Design review of a nanobody against SUMO

The starting design was a nanobody (VHH) that sat against an acidic, loop-rich surface of small ubiquitin-related modifier (SUMO), using its framework as well as its three CDR loops. Every structure and outcome here is a model's prediction, not an experimental result.

Target sequence: MSEGEEKKEVKPETDHINLKVHGQDGSVVQFKIKRHTALKKLIHAYCERAGVRKEGVRFRFDGNPINENDTPNMLDMDDGDTIDVFQQQTGGRS

Starting design: QVQLVESGGGLVQPGRSLRLSCAASGYDLSKSTMAWYRQAPGKQRELVASIKIDGEEFYADSVKGRFTISRDNGKNTVYLQMNSLKPEDTAVYYCNVIYRGYWGQGTQVTVSS

Backbone model:
């Protein structure tokens, strides 16, 4: 059974976590976002900063697809976690 | 090896209920955040609900108030109770262990007259 008192409880001491967005070109953009905020704010900010259309990219967390209304809480994201960006139409379809 | 097996899917009329189960072997589900995803034909797989180790539950807006995620650690099983089903809930539903990359094979839910 769990150790209770000896287990270090991981509580968000702040509302915000830092997430790293990895582009396929090796670029990394860091965003600060609240755990309960929809990731669409991060998606929109990334696309605007990177000069790409949202429809042309996909976002994944540890292999799991991210949709606009997902939150860090829903995906159990922690500070320092990485989101990967993939182009939808690079080189055509396979 | 780790295996997740979803069950409980089927064909139902709108307004009806289904309860999905995901039974695990080779992994203790109580140690992870568990999630249900779904994928409709031609769409990307989307997160429907998740439940953290401490029992906190999260839901996609499209299912809030209709779906309930739960777990029974004694049976090493996670559930998705789906009430007031709509045609747009039609999809293959997948069980997932967050951070571990374990996925079940999926169970089909079809909501149609």
């Amino acid at each position: 059974m769990s150790e209770g008192e000896e287990k270090k409880e991981v509580k968000p001491e702040t509302d915000h976590i830092n997430l790293k967005v990895h582009g396929q070109d090796g670029s990394v953009v860091q965003f600060k976002i609240k755990r309960h905020t929809a990731l669409k704010k991060l998606i929109h900010a990334y696309c605007e900063r990177a000069g790409v259309r949202k429809e042309g990219v996909r976002f994944r967390f540890d292999g799991n697809p991210i949709n606009e209304n997902d939150t860090p809480n829903m995906l159990d994201m922690d500070d320092g976690d990485t989101i990967d960006v993939f182009q939808q139409q690079t080189g055509g379809r396979s | 090896q780790v295996q997740l097996v979803e069950s409980g899917g089927g064909l139902v009329q709108p307004g009806r209920s289904l309860r999905l189960s995901c039974a695990a072997s080779g992994y203790d589900l109580s140690k992870s955040t568990m999630a249900w995803y779904r994928q409709a034909p031609g769409k990307q797989r989307e997160l429907v609900a998740s439940i953290k180790i401490d029992g906190e539950e999260f839901y996609a807006d499209s299912v809030k108030g209709r779906f309930t995620i739960s777990r029974d650690n004694g049976k090493n099983t996670v559930y998705l109770q789906m009430n007031s089903l709509k045609p747009e809930d039609t999809a293959v539903y997948y069980c997932n262990v967050i951070y571990r990359g374990y996925w079940g094979q999926g169970t089909q839910v079809t909501v149609s007259s």

Numbering runs sequentially along each chain and follows no antibody scheme. The binder's loops converged on target D76: T33 hydrogen bonded to it, K52 formed a salt bridge with it, and Y99 bonded to its backbone. Y99 also lay against target F61 and bonded to target D81. In CDR2, S50 bonded to the backbone of target M74, K52 bonded to target N73, and F58 rested on both residues.

Binder Y37 and N96 hydrogen bonded to target N64, with binder W103 packed beside it. Elsewhere in the framework, L47 covered target D70, M74 and L75, Q44 bonded to target R58, and the R45 backbone bonded to target N67. This design was the first parent sequence, meaning the best so far, on which new mutations were made.

Round 1 changed T to K at position 33 and F to T at position 58. The variant's predicted affinity fell sharply. It had no reliable pose, so there was no evidence that lysine could pair with target D76. Removing the ring from target N73 and M74 may have cost packing, but the mutations were not tested separately.

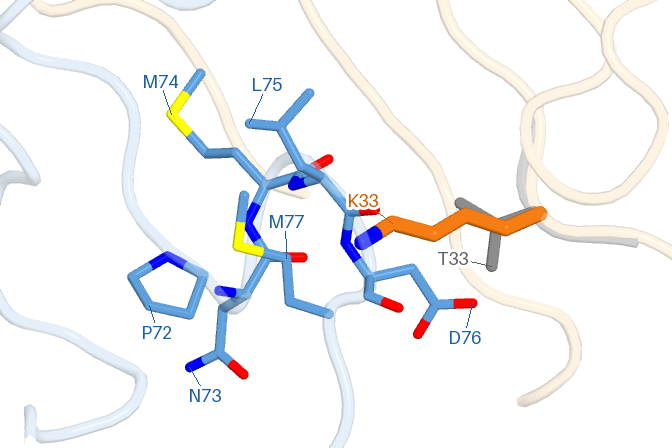
T to K at position 33, overlaid on the parent pose near target M74 and D76, with the old side chain gray, the new one orange and target residues blue. The close-ups each come from a single predicted structure, whose polar contacts are dashed; only those that persist from model to model count as bonds in the text.

Round 2 combined T to S at position 33, S to N at position 50 and F to L at position 58, and was predicted to be worse than the parent sequence. The old residues had touched target N73, M74 and D76, while the new ones could not be placed with confidence. Smaller side chains at 33 and 58 may have loosened the fit.

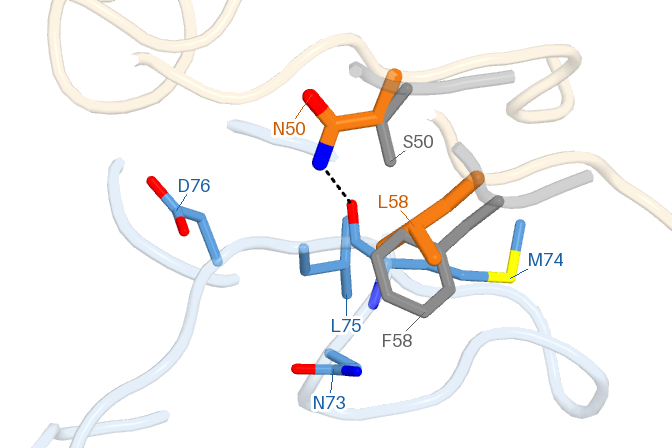
F to L at position 58 and S to N at position 50, beside target N73 and M74.

In round 3, the predicted consequence of N to F at position 96 and R to Q at position 100 was much weaker binding. No dependable pose emerged. Binder R100 had only grazed target D62, so the likelier cause was phenylalanine's inability to replace the hydrogen bond to target N64.

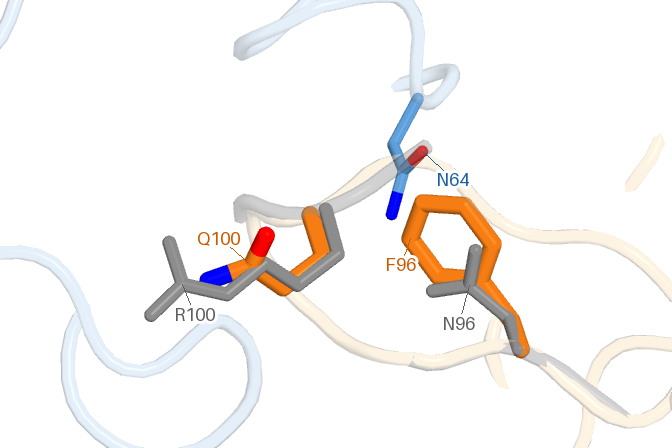
N to F at position 96 and R to Q at position 100, overlaid on the parent pose near target N64.

Round 4 introduced T to I at position 33 and Y to I at position 99. Computed affinity dropped steeply. Both mutations removed hydroxyls from residues that had hydrogen bonded to target D76, although the pose was too uncertain to show whether that mattered.

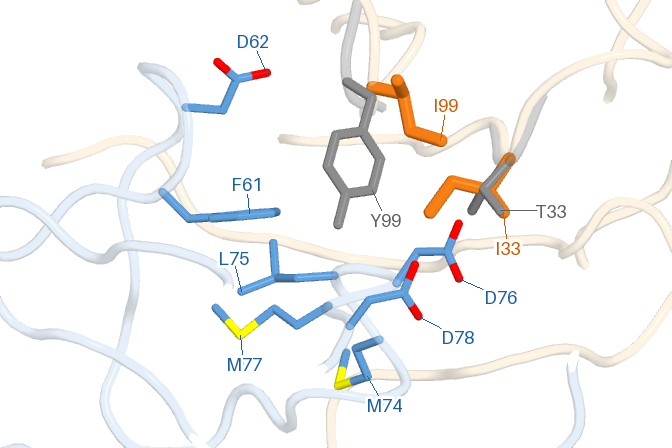
T to I at position 33 and Y to I at position 99, overlaid on the parent pose near target F61 and D76.

Round 5 paired K to E at position 52 with Y to A at position 99, and was modelled as far worse than the parent sequence. Its placement was unresolved. Glutamate probably turned the salt bridge with target D76 into repulsion, while alanine left little to lie against target F61.

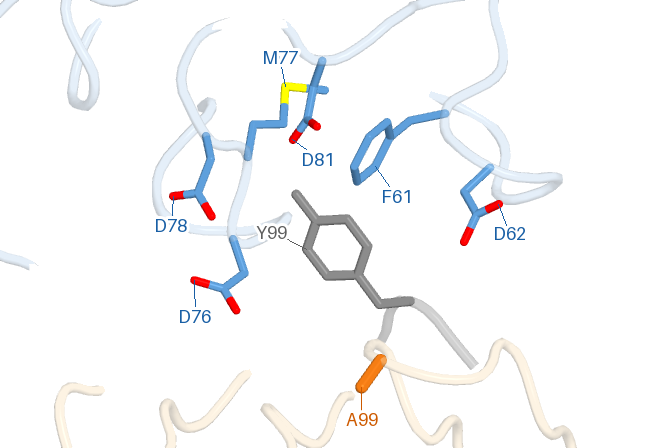
Y to A at position 99, overlaid on the parent pose near target F61, D76 and D81.

In round 6, Y to H at position 59 and R to S at position 100 weakened predicted binding. The old residues had only brushed target M74 and D62, respectively, and the variant had no trustworthy pose. Such light contacts did not explain the loss.

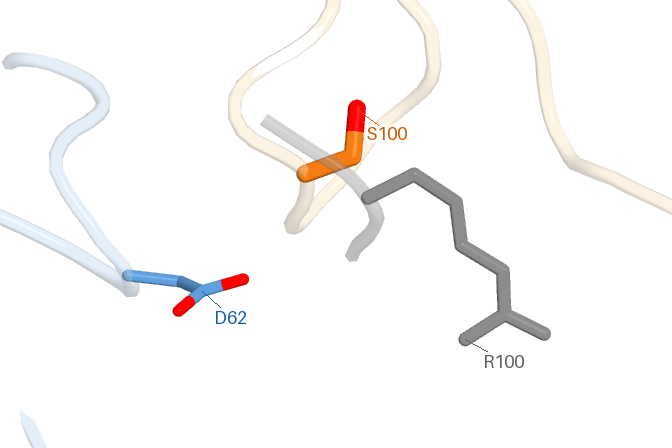
R to S at position 100, overlaid on the parent pose near target D62.

Round 7 changed Y to Q at position 59 and I to Y at position 98. Expected affinity decreased greatly. Both original residues had made marginal contact, I98 with target N64, L75 and D76. A bulky tyrosine might have crowded that space, but no reliable pose was available to confirm it.

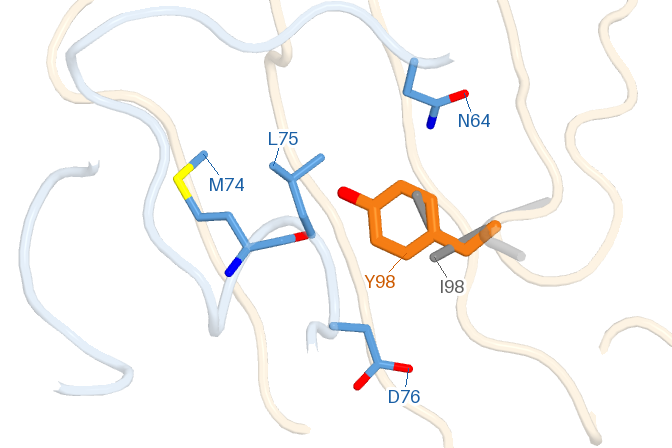
I to Y at position 98, overlaid on the parent pose near target N64, L75 and D76.

Round 8, with F to Y at position 58 and N to Q at position 96, was predicted to be far worse than the parent sequence. These conservative changes left no convincing pose. An added hydroxyl near target N73 and M74, or a longer amide reaching for target N64, may have upset a close fit.

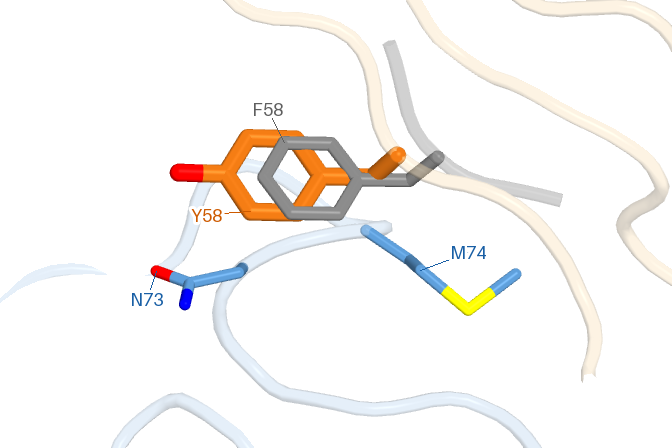
F to Y at position 58, beside target N73 and M74.

Round 9 made S to T at position 50, F to W at position 58 and Y to F at position 99. The computed consequence was much weaker binding. The new contacts were uncertain, but two side chains beside target M74 had grown and position 99 had lost its hydrogen-bonding hydroxyl. Either could have contributed.

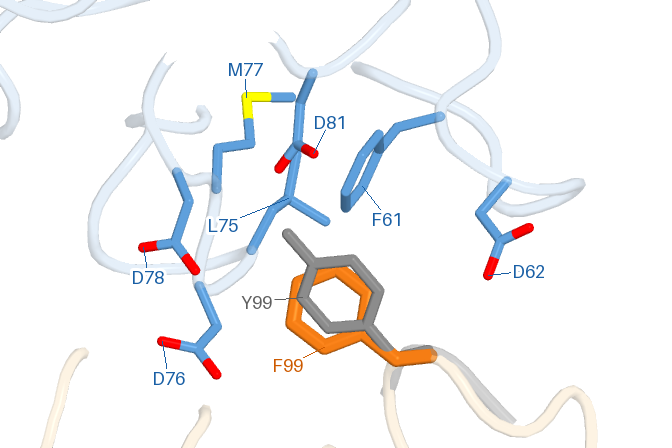
Y to F at position 99, overlaid on the parent pose near target F61, D76 and D81.

Round 10 joined F to Y at position 58 with I to P at position 98. Predicted affinity fell a long way, and the binder found no settled pose. Proline may have distorted CDR3 near target L75, although the tyrosine, shared with round 8, was also a suspect.

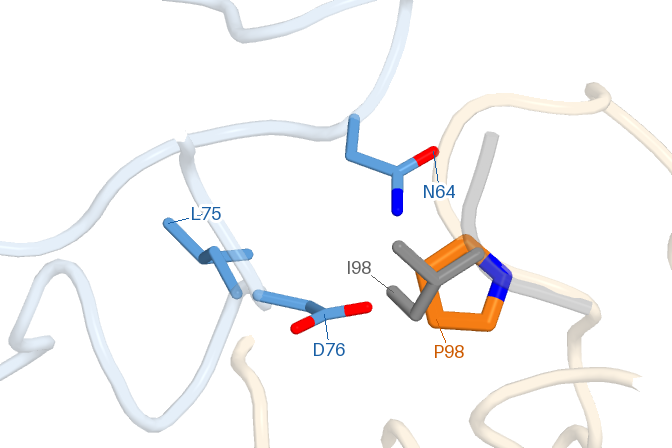
I to P at position 98, overlaid on the parent pose near target N64, L75 and D76.

Round 11 tried T to A at position 33 and I to L at position 98, which the prediction placed far below the parent sequence. Alanine could not keep threonine's hydrogen bond to target D76, and leucine reshaped a residue that had scarcely met the target. Without a credible pose, the size of the loss went unexplained.

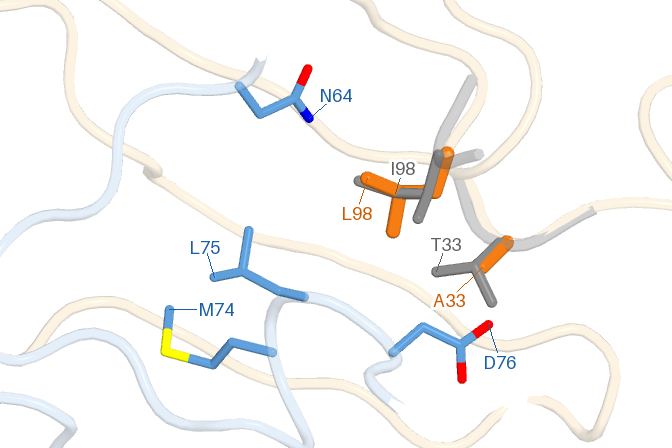
T to A at position 33 and I to L at position 98, overlaid on the parent pose near target L75 and D76.

In round 12, S to R at position 50, F to N at position 58 and Y to E at position 99 greatly weakened modelled binding. The pose was undetermined. Plausible causes included arginine's bulk beside target M74, the missing ring at 58, and a negative charge facing target D76, D78 and D81.

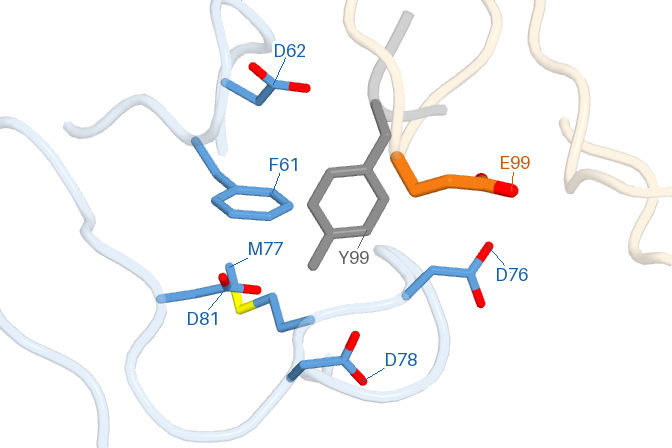
Y to E at position 99, beside target F61, D76, D78 and D81.

Round 13 changed T to R at position 33 and Y to I at position 99. The variant's computed affinity decreased sharply, and it could not be positioned reliably. Both old residues had bonded to target D76. As in round 1, a long basic side chain at 33 may have lacked room despite its complementary charge.

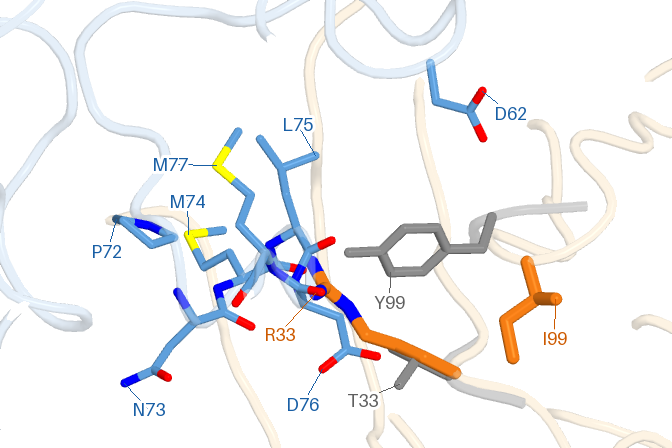
T to R at position 33 and Y to I at position 99, overlaid on the parent pose near target D62 and D76.

Round 14 combined S to P at position 50 with Y to V at position 99, and was predicted to be better than the parent sequence. Proline packed against target M74 where serine had bonded to its backbone. Valine kept the contact with target F61 but gave up those with D76 and D81. Binder K52 gained a bond to the backbone of target N73, while binder R45 lost its bond to target N67. A snug nonpolar fit against methionine may have outweighed the lost bonds. Both mutations were carried forward.

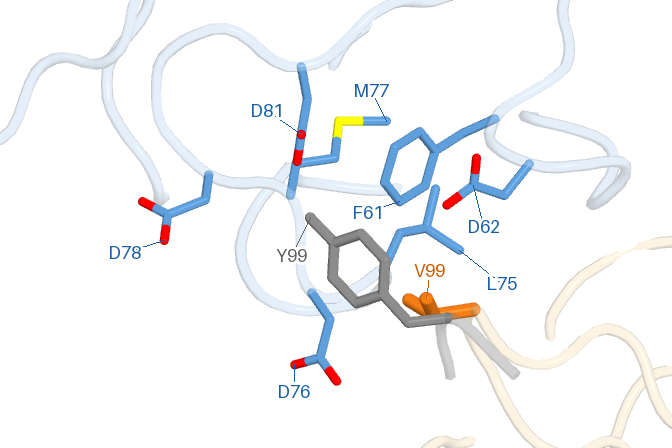
Y to V at position 99, beside target F61, D76 and D81.

In round 15, the predicted consequence of P to S at position 50, D to S at position 54 and I to L at position 98 was weaker binding. Serine 50 traded packing on target M74 for the original backbone bond, and position 54 made no lasting contact either way. Binder I98 had by now settled against target L75; leucine kept that contact and added D76, while binder K52 gained packing on target N73. A loss despite these additions suggested that the proline mattered.

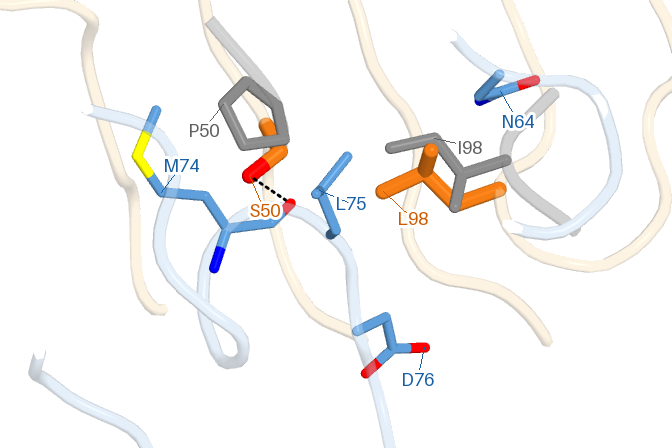
P to S at position 50 and I to L at position 98, beside target M74, L75 and D76.

Round 16 introduced P to T at position 50 and I to P at position 98. Expected affinity dropped heavily, with no dependable pose. The replaced residues had rested on target M74 and L75, so the variant probably disturbed both halves of that hydrophobic patch.

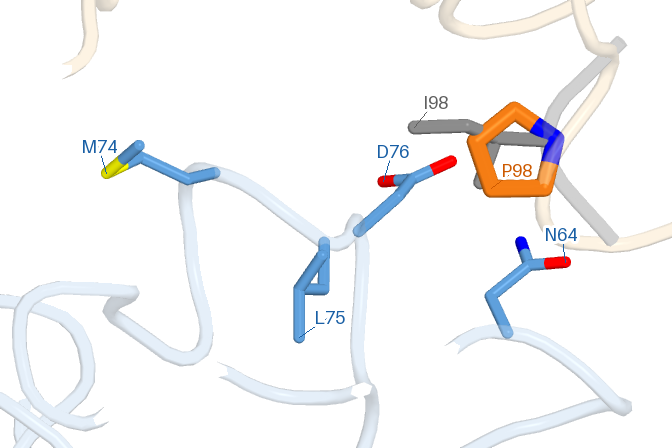
I to P at position 98, beside target M74, L75 and D76.

Round 17 paired I to L at position 98 with V to K at position 99, and was modelled as far better than the parent sequence. Leucine lay against target L75, as isoleucine had. Lysine kept valine's contact with target F61, packed against D76, bonded to its backbone and formed a salt bridge with D78. A hydrocarbon stem ending in a positive charge suits an aromatic ring among acids, so lysine was the likelier contributor, though it was not tested alone. Both mutations entered the parent sequence.

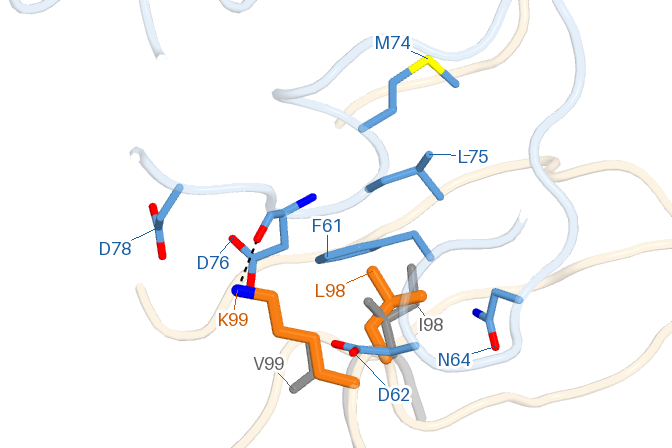
I to L at position 98 and V to K at position 99, beside target F61, L75, D76 and D78.

In round 18, L to I at position 29, T to A at position 33 and I to T at position 53 strengthened predicted binding. Positions 29 and 53 had no persistent target contact before or after. Alanine still touched target D76 without threonine's hydrogen bond, so that bond appeared dispensable in this background. The contacts did not explain the gain. All three mutations were kept.

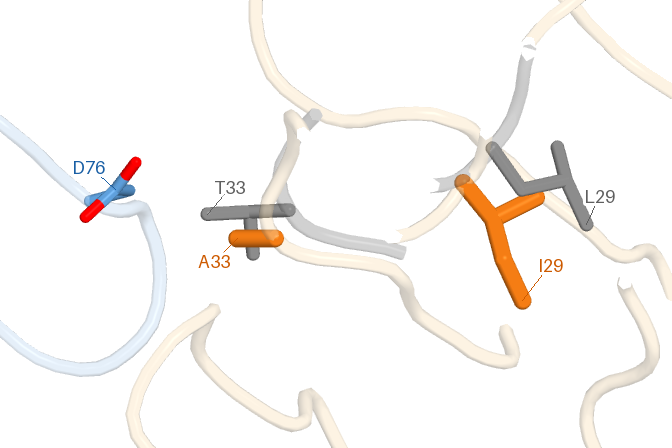
L to I at position 29 and T to A at position 33, shown with target D76.

Round 19 changed F to A at position 58, Y to P at position 59 and N to D at position 96. Predicted affinity decreased greatly, and the binder adopted a different pose. Position 58 lost its packing on target N73 and M74, and position 59 its light touch on M74. Residue 96, formerly bonded to target N64, now sat near target D84, where like charges probably repelled. The parent sequence stood.

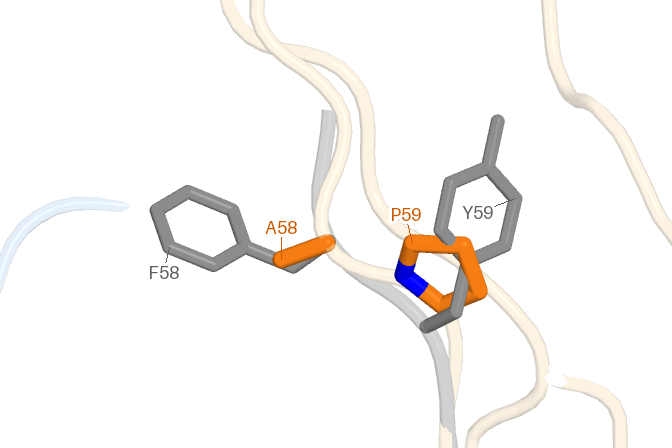
F to A at position 58 and Y to P at position 59, with the parent binder overlaid on the new pose and no target residue near enough to draw.

The best design overall came from round 18. It had a confidently modelled interface and was predicted to bind far better than the start. It carried L to I at position 29, T to A at position 33, S to P at position 50, I to T at position 53, I to L at position 98 and Y to K at position 99.

Final design: QVQLVESGGGLVQPGRSLRLSCAASGYDISKSAMAWYRQAPGKQRELVAPIKTDGEEFYADSVKGRFTISRDNGKNTVYLQMNSLKPEDTAVYYCNVLKRGYWGQGTQVTVSS

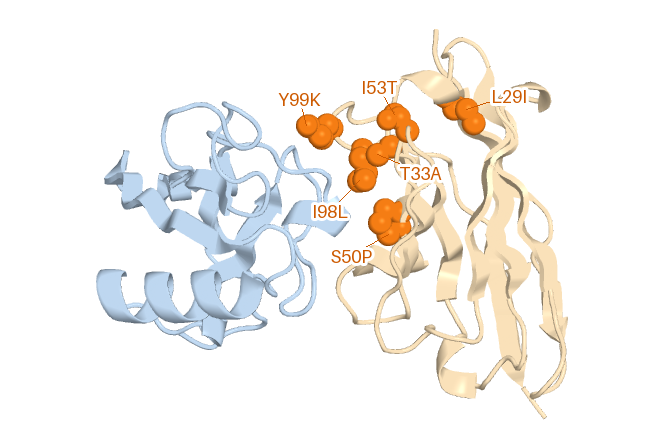
The whole final complex, with the target pale blue, the binder pale orange and side chains that differ from the start as orange spheres.

Taken together, the predictions favored nonpolar cover over target M74 and L75, flanked by well-placed positive charge. Binder P50, F58 and L98 supplied the cover along with framework L47, while K52 and K99 paired with target D76 and D78. The favored designs kept a small residue, alanine or threonine, at position 33, and held target N64 with hydrogen bonds from binder Y37 and N96 and packing from W103.

The predictions disfavored acids at binder positions 52, 96 and 99, long basic side chains at 33, and proline or tyrosine at 98. Every variant that replaced binder F58 or N96 also lost ground, even when the change was conservative. Because mutations always came in groups, these preferences remained inferences, and context mattered: A33 and L98 fared badly together in the starting design, yet both belonged to the best one.